# A minibinder against a UrcA family protein

Target, a UrcA family protein from Acetobacteraceae: MRAVVLSLGAILALGAPSGPGRAQEGVRFDRPVFTTDATALCRRQDQVAALRRALDDNDRAAIDRLVAESCRLVGPNIRLSVVARPGLYDPDVEVQVAGGPAVPASLARGTAWTLKALVRN

Starting binder, a 94-residue minibinder: MKKKKKEEEQKYLLTLLVLRNQIMRRYGERIGEEASEHFAEIFLSPTSLKDLFKQILEVKEFLPKSLAKDIEELPKDKDEDSYEEKFFEIMKRQ

Modelled complex:
Amino acid sequence: MRAVVLSLGAILALGAPSGPGRAQEGVRFDRPVFTTDATALCRRQDQVAALRRALDDNDRAAIDRLVAESCRLVGPNIRLSVVARPGLYDPDVEVQVAGGPAVPASLARGTAWTLKALVRN
Amino acid sequence: MKKKKKEEEQKYLLTLLVLRNQIMRRYGERIGEEASEHFAEIFLSPTSLKDLFKQILEVKEFLPKSLAKDIEELPKDKDEDSYEEKFFEIMKRQ
Repeated sequence: MRAVVLSLGAILALGAPSGPGRAQEGVRFDRPVFTTDATALCRRQDQVAALRRALDDNDRAAIDRLVAESCRLVGPNIRLSVVARPGLYDPDVEVQVAGGPAVPASLARGTAWTLKALVRN
Repeated sequence: MKKKKKEEEQKYLLTLLVLRNQIMRRYGERIGEEASEHFAEIFLSPTSLKDLFKQILEVKEFLPKSLAKDIEELPKDKDEDSYEEKFFEIMKRQ
């Protein structure tokens, strides 16, 4: 999907390619991140990847199914620890809830997957 | 009661997620991130989907103008389901 690549590629287009340089021009994943206005947290990486594709395609049925069954939407300002630094070209990241009262217990008990574009420092 | 309130919250969050993703795709990640900051403040208070869109329009200068106009034209006298259906129709148009 060309639009999906451009959405994520904005992180990639701004400077000389190096891991620290690109991360430092946007969200930094060597430190905790926070949820934004609407942040999806999914149990598995393949589920957040599917959600990303459904959002890019505006596929309402797929979005609704993923949010009902596999992912949860949470509001802003939930602190997330980064489980492992994502690669430069990865659109998603594995996180763990570190604080915040609004997260279902099932998501707080383990790691989750979210999109880099949905979190910030 | 508890289930209905949680379903309404998920509907508001889904609306913001779809809107933000569309802004990012059409207008760039930086513009979408700026919109997200304003949406985070708005989400804390909405009581209905109609109220959510009313609050979004209060920050319309941070939205692309064509998108703001489309949101302004959402039918104000329809129920929440009709409002949501029209919103997704707008998002699906290019």

## The site

The binder's helix 1 lay across a hydrophobic patch that included target L55, I63, L73 and L118. Helix 2 met target D37 and P76, and helix 5 met target N58 and R60. Below, residues belong to the binder unless marked as the target's.

All structures and effects here came from a prediction model, and real binding may differ.

## Helix 2 and the patch around target L73

Step 1 made E33K and F43Y in helix 2, and computed binding went up. Neither original residue had a steady contact. K33 now packed against target A117, and K92 picked up target N58, while Y43 stayed out of contact. The lysine's packing may have contributed, though it was not tested alone. Both substitutions entered the running best.

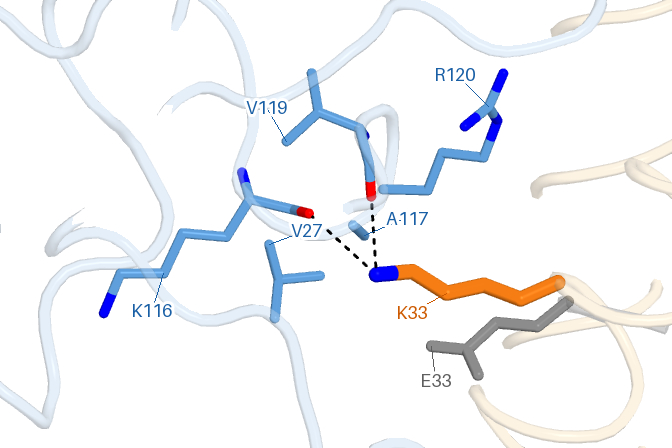
E33K near target K116 and A117, with the old side chain gray, the new one orange and target residues blue. Throughout, dashed lines are the polar contacts of just the one model drawn; the text follows the consensus of the predictions, so the two can differ.

Step 2 combined Q10N, L13M, L16I and Q22A in helix 1, and the modelled interaction got much weaker. The shorter N10 lost glutamine's hydrogen bond to the backbone of target L73, and A22 lost the one to target N58. M13 kept leucine's partners and I16 packed on target D37 and A38, but the binder shifted, loosening R20, F39 and A40.

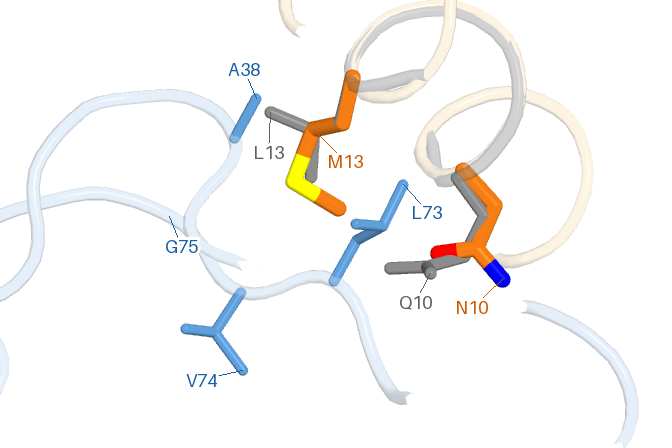
L13M and Q10N beside target A38, L73 and V74, with the old binder laid onto the new pose.

In step 3, L13D with A40G was predicted to be very harmful, and the model could not place the binder reliably. L13 had rested on target A38, L73 and V74, a nonpolar surface that probably suits a charge poorly. Glycine also removed the methyl group that met target D37 and P76.

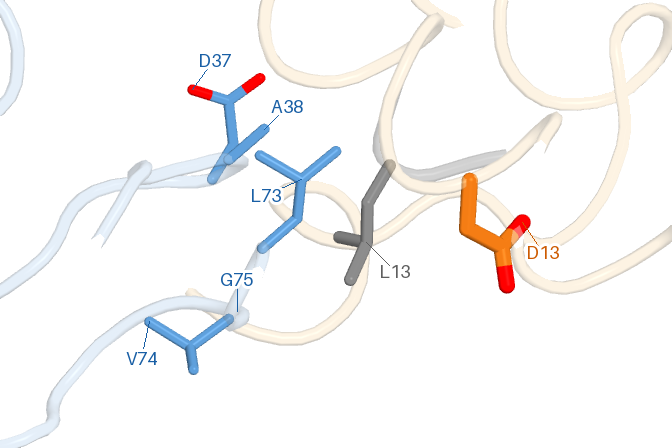
L13D near target A38, L73 and V74, overlaid on the earlier pose.

Step 4 paired L14M with A40Y, and computed binding fell sharply. M14 kept target I63 and L73 and added target D64 and V67. Y40, however, left target D37 and P76 for target R120, and the S36 hydrogen bond to target D37 disappeared. The ring may have been too large for alanine's place.

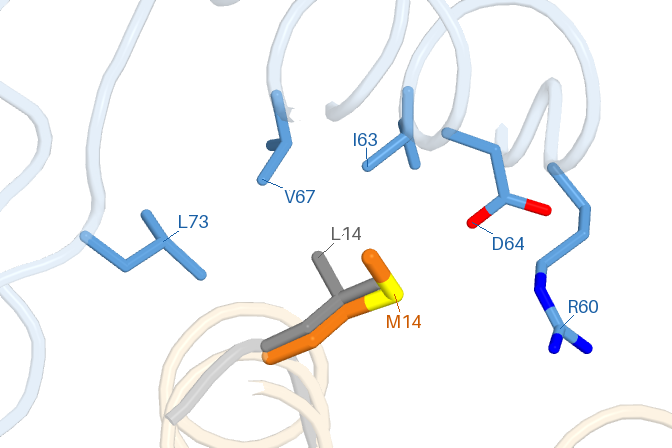
L14M among target I63, D64, V67 and L73.

## Contacts around target D37, D56 and R60

The step 5 set, V18L, R20E, Q22N and K92Y, was expected to hurt badly, leaving no dependable pose. R20 had formed a salt bridge with target D37 and hydrogen bonds with target T36 and the nearby backbone. Glutamate would face that aspartate with a like charge, one plausible cause among several changes.

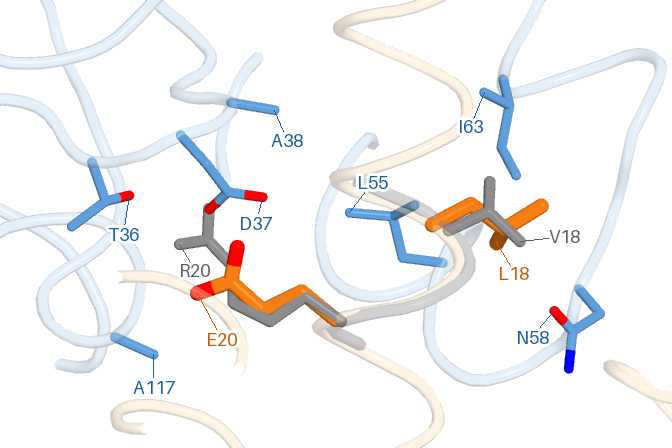
R20E and V18L near target T36, D37, L55 and I63, overlaid on the earlier pose.

With L17F and A40E in step 6, the modelled interaction became far weaker and the binder's position uncertain. L17 had fitted against target L55 and L118, where a rigid ring might crowd. E40 would bring a negative charge close to target D37.

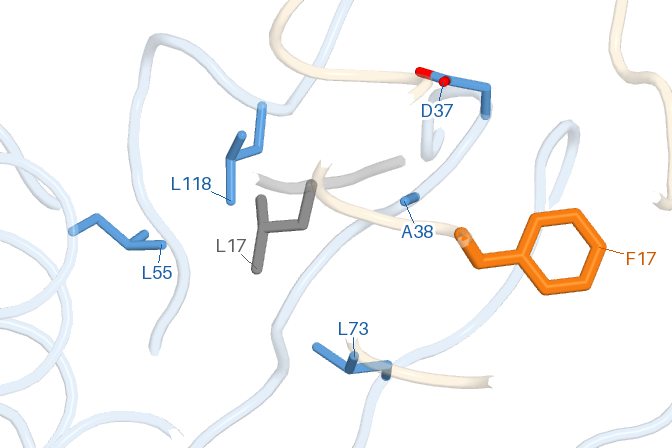
L17F near target L55 and L118, overlaid on the earlier pose.

Step 7 introduced R25Q, R30Y, E85Y and M91Y, and computed binding dropped steeply. R25 had hydrogen-bonded to the backbone of target D56, and M91 had made a backbone hydrogen bond with target N58, while R30 and E85 only grazed the target. No reliable complex emerged to show which change mattered.

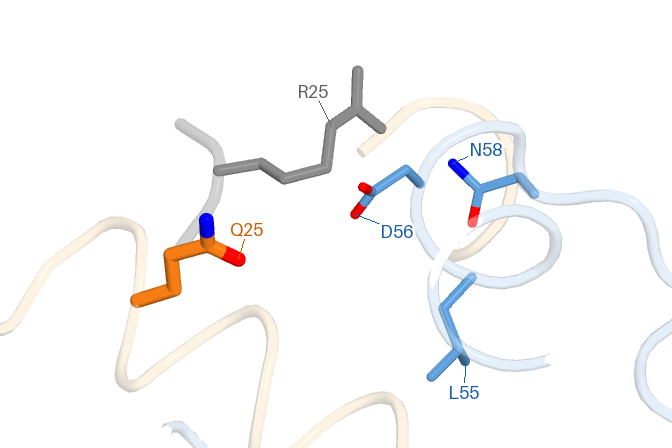
R25Q near target L55, D56 and N58, overlaid on the earlier pose.

R20L and A40R, in step 8, were predicted to be very harmful, again without a trustworthy pose. Leucine could not supply R20's salt bridge or side-chain hydrogen bonds. R40 offered a positive charge near target D37, but perhaps had too little room.

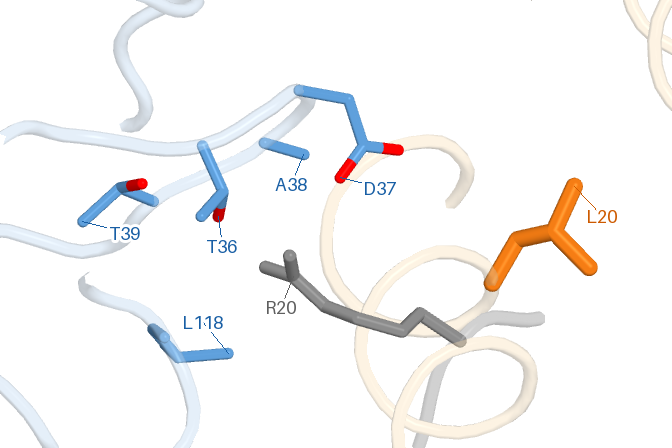
R20L near target T36, D37 and L118, overlaid on the earlier pose.

Step 9 tried R25K with E84V, and the modelled interaction got weaker. K25 preserved the hydrogen bond to the backbone of target D56, whereas V84 gave up the salt bridge to target R60. The binder shifted, gaining packing through L16 and Y43 but losing some through Q10, L14 and R20. The missing charge pair was a possible cause.

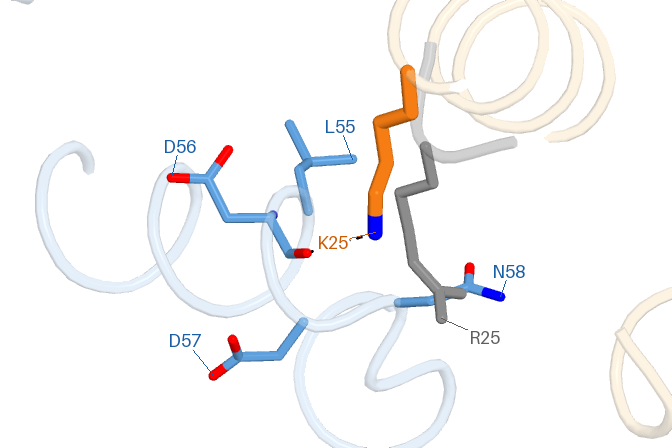
R25K beside target D56 and N58, with the old binder laid onto the new pose.

In step 10, M24W and S36T were expected to hurt considerably. M24 had packed on target A117, which the bulkier tryptophan hardly reached. The binder's T36 rested against the target's T36 instead of hydrogen-bonding to target D37 as serine had. Q10 and R20 also lost packing.

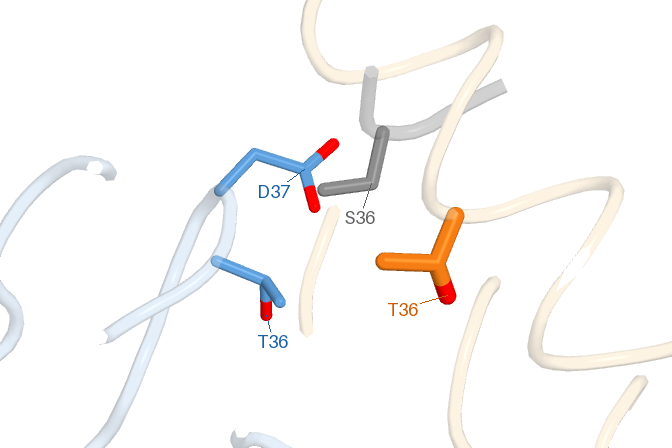
S36T beside target T36 and D37.

## Helix 1 between target L55 and L118

Step 11 made N21H and G32A, a pair predicted to be helpful. N21 had hydrogen-bonded to the backbone of target L55. H21 still packed on that leucine but bonded to target D56, and R20 gained packing on target T36. A32 made no steady contact, though alanine may have steadied helix 2. Both were carried into the running best.

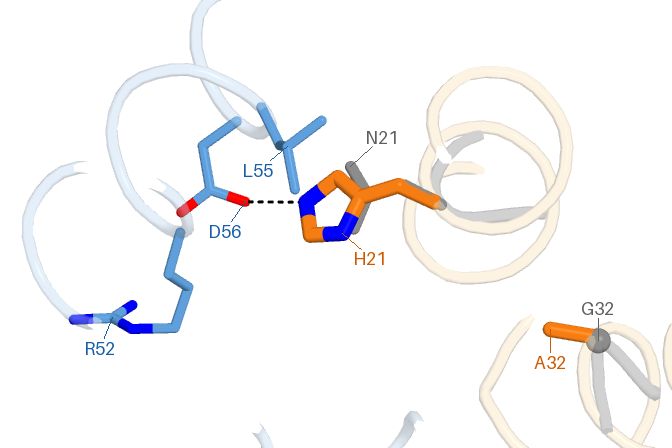
N21H and G32A, with target R52, L55 and D56.

After L16Q and L17H in step 12, computed binding went far down and the pose became unreliable. L16 had been marginal to the interface, but L17 had sat against target L55 and L118. A polar ring probably matched those leucines poorly.

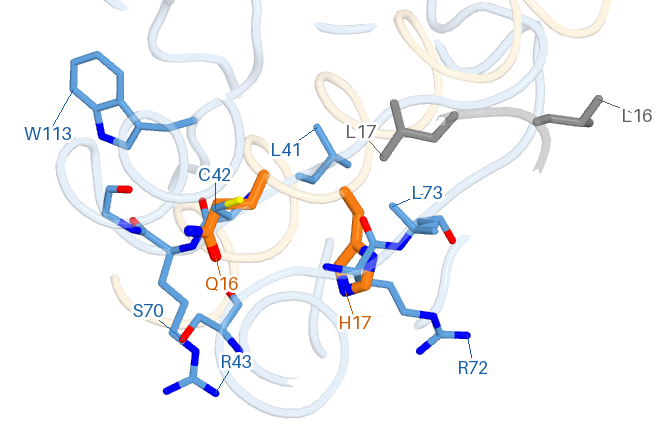
L17H and L16Q overlaid on the earlier pose, with target residues including L41, R43, L73 and W113.

Step 13 combined Q10D, R20L, E29M and M91N, and the modelled interaction weakened greatly. D10 lost the hydrogen bond to target L73, L20 lost arginine's polar network, and N91 only brushed target N58. In the shifted pose, new contacts from M29 to target A117, and from L16 and F88, did not compensate.

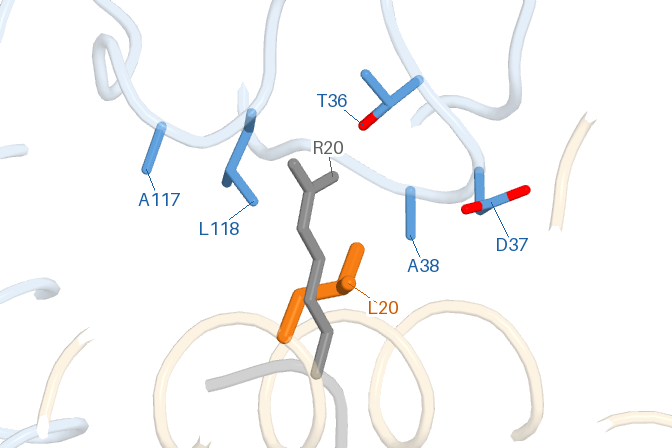
R20L beside target T36, D37, A117 and L118.

R20A with E37N, in step 14, was predicted to be harmful. A20 scarcely reached target D37, and L14 came off target I63. Position 37 went from no steady contact to a slight one with target R120, so losing the arginine seemed the likelier explanation.

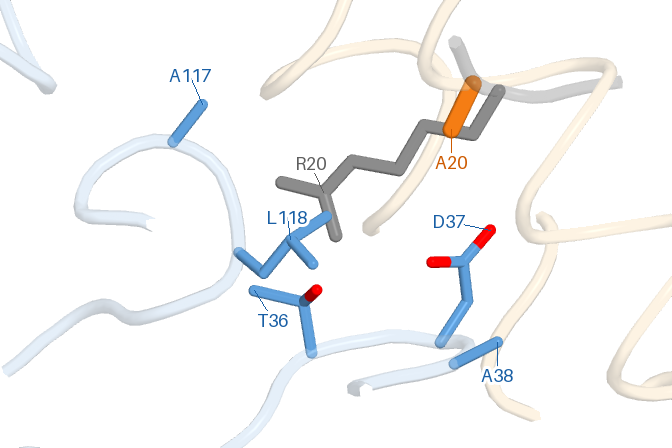
R20A beside target T36, D37, A117 and L118.

Step 15 brought L17K, R25Y, A40S and E85H, and was expected to hurt severely. The model found no convincing placement. Lysine would put a charge against target L55 and L118, while the other substitutions altered residues facing target D56, P76 and R60.

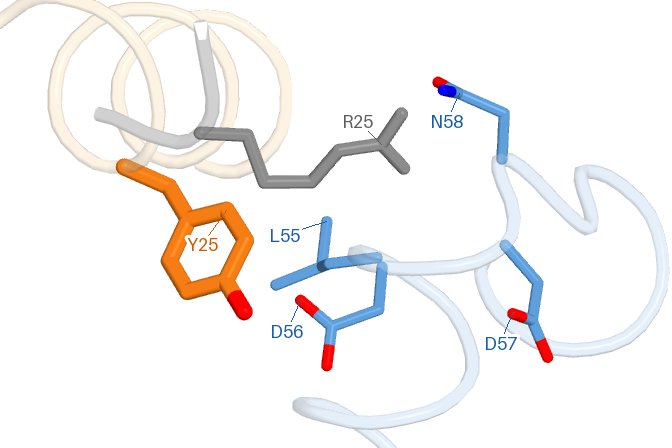
R25Y near target D56, D57 and N58, overlaid on the earlier pose.

With Q10M and R20K in step 16, computed binding plunged and the pose was again uncertain. Methionine could not donate glutamine's hydrogen bond to target L73. Lysine kept the charge at position 20, but perhaps could not bridge target T36, D37 and A117 as arginine's broad guanidinium group had.

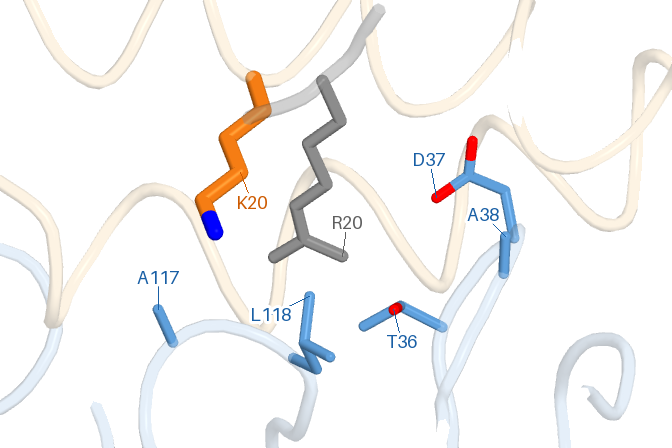
R20K near target T36, D37 and A117, overlaid on the earlier pose.

## The charged rim

Step 17 made K6H, R25K, E29D and E85D, and the modelled interaction got stronger. D85 formed a salt bridge with target R60, which E85 had only grazed. E84 lost its packing there but kept its own bridge. K25 packed on target D56 and hydrogen-bonded to its backbone, D29 brushed target A117, and H6 made no steady contact. R25K had also appeared in step 9, so the differing outcomes may reflect the acids facing target R60. All four substitutions were kept.

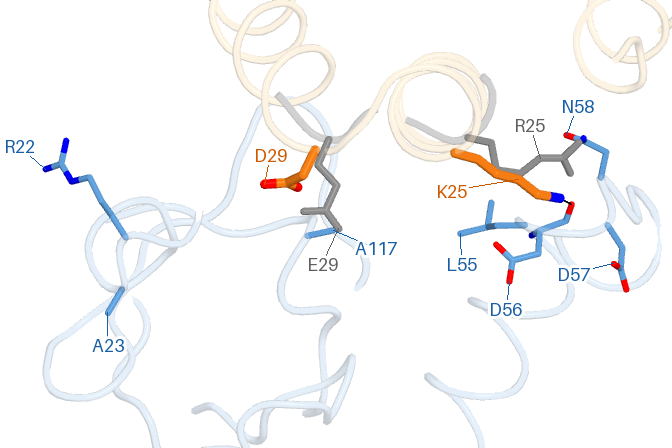
R25K and E29D near target D56, N58 and A117.

## The resulting interface

The best design overall carried the substitutions of steps 1, 11 and 17. Its predicted binding was far stronger than the starting design's, and its interface was modelled with confidence.

Final binder: MKKKKHEEEQKYLLTLLVLRHQIMKRYGDRIAKEASEHFAEIYLSPTSLKDLFKQILEVKEFLPKSLAKDIEELPKDKDEDSYEDKFFEIMKRQ

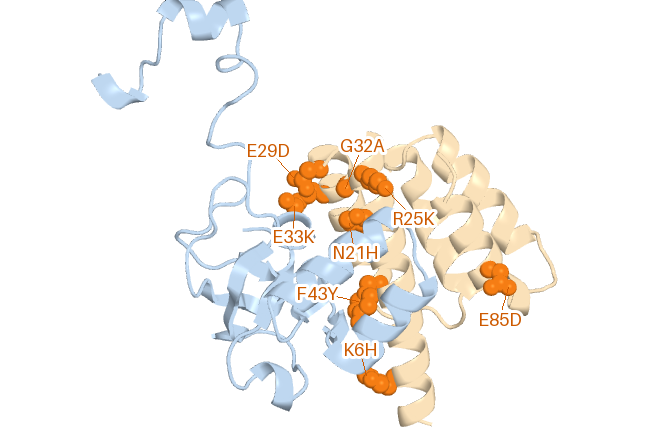
The whole final complex, with the target pale blue, the binder pale orange and side chains that differ from the start as orange spheres.

Substitutions always came in groups, so preferences at single positions remain inferences. The predictions favored leucines at 13, 14 and 17 against the hydrophobic patch, with Q10 bonding to the backbone of target L73. They favored arginine at 20, bridging target T36, D37 and A117, and the small S36 and A40 beside target D37.

Around that core, the predictions favored H21 and K25 at target D56, K33 on target A117, and the acids E84 and D85 at target R60. F88 packed on that same arginine, M91 and K92 met target N58, and R30 paired with target E25.

The changes to avoid, by these predictions, were charged or polar residues at 13 and 17, extra bulk at 17, 24 or 40, loss of the acid at 84, and replacement of Q10 or R20, even with a similar side chain.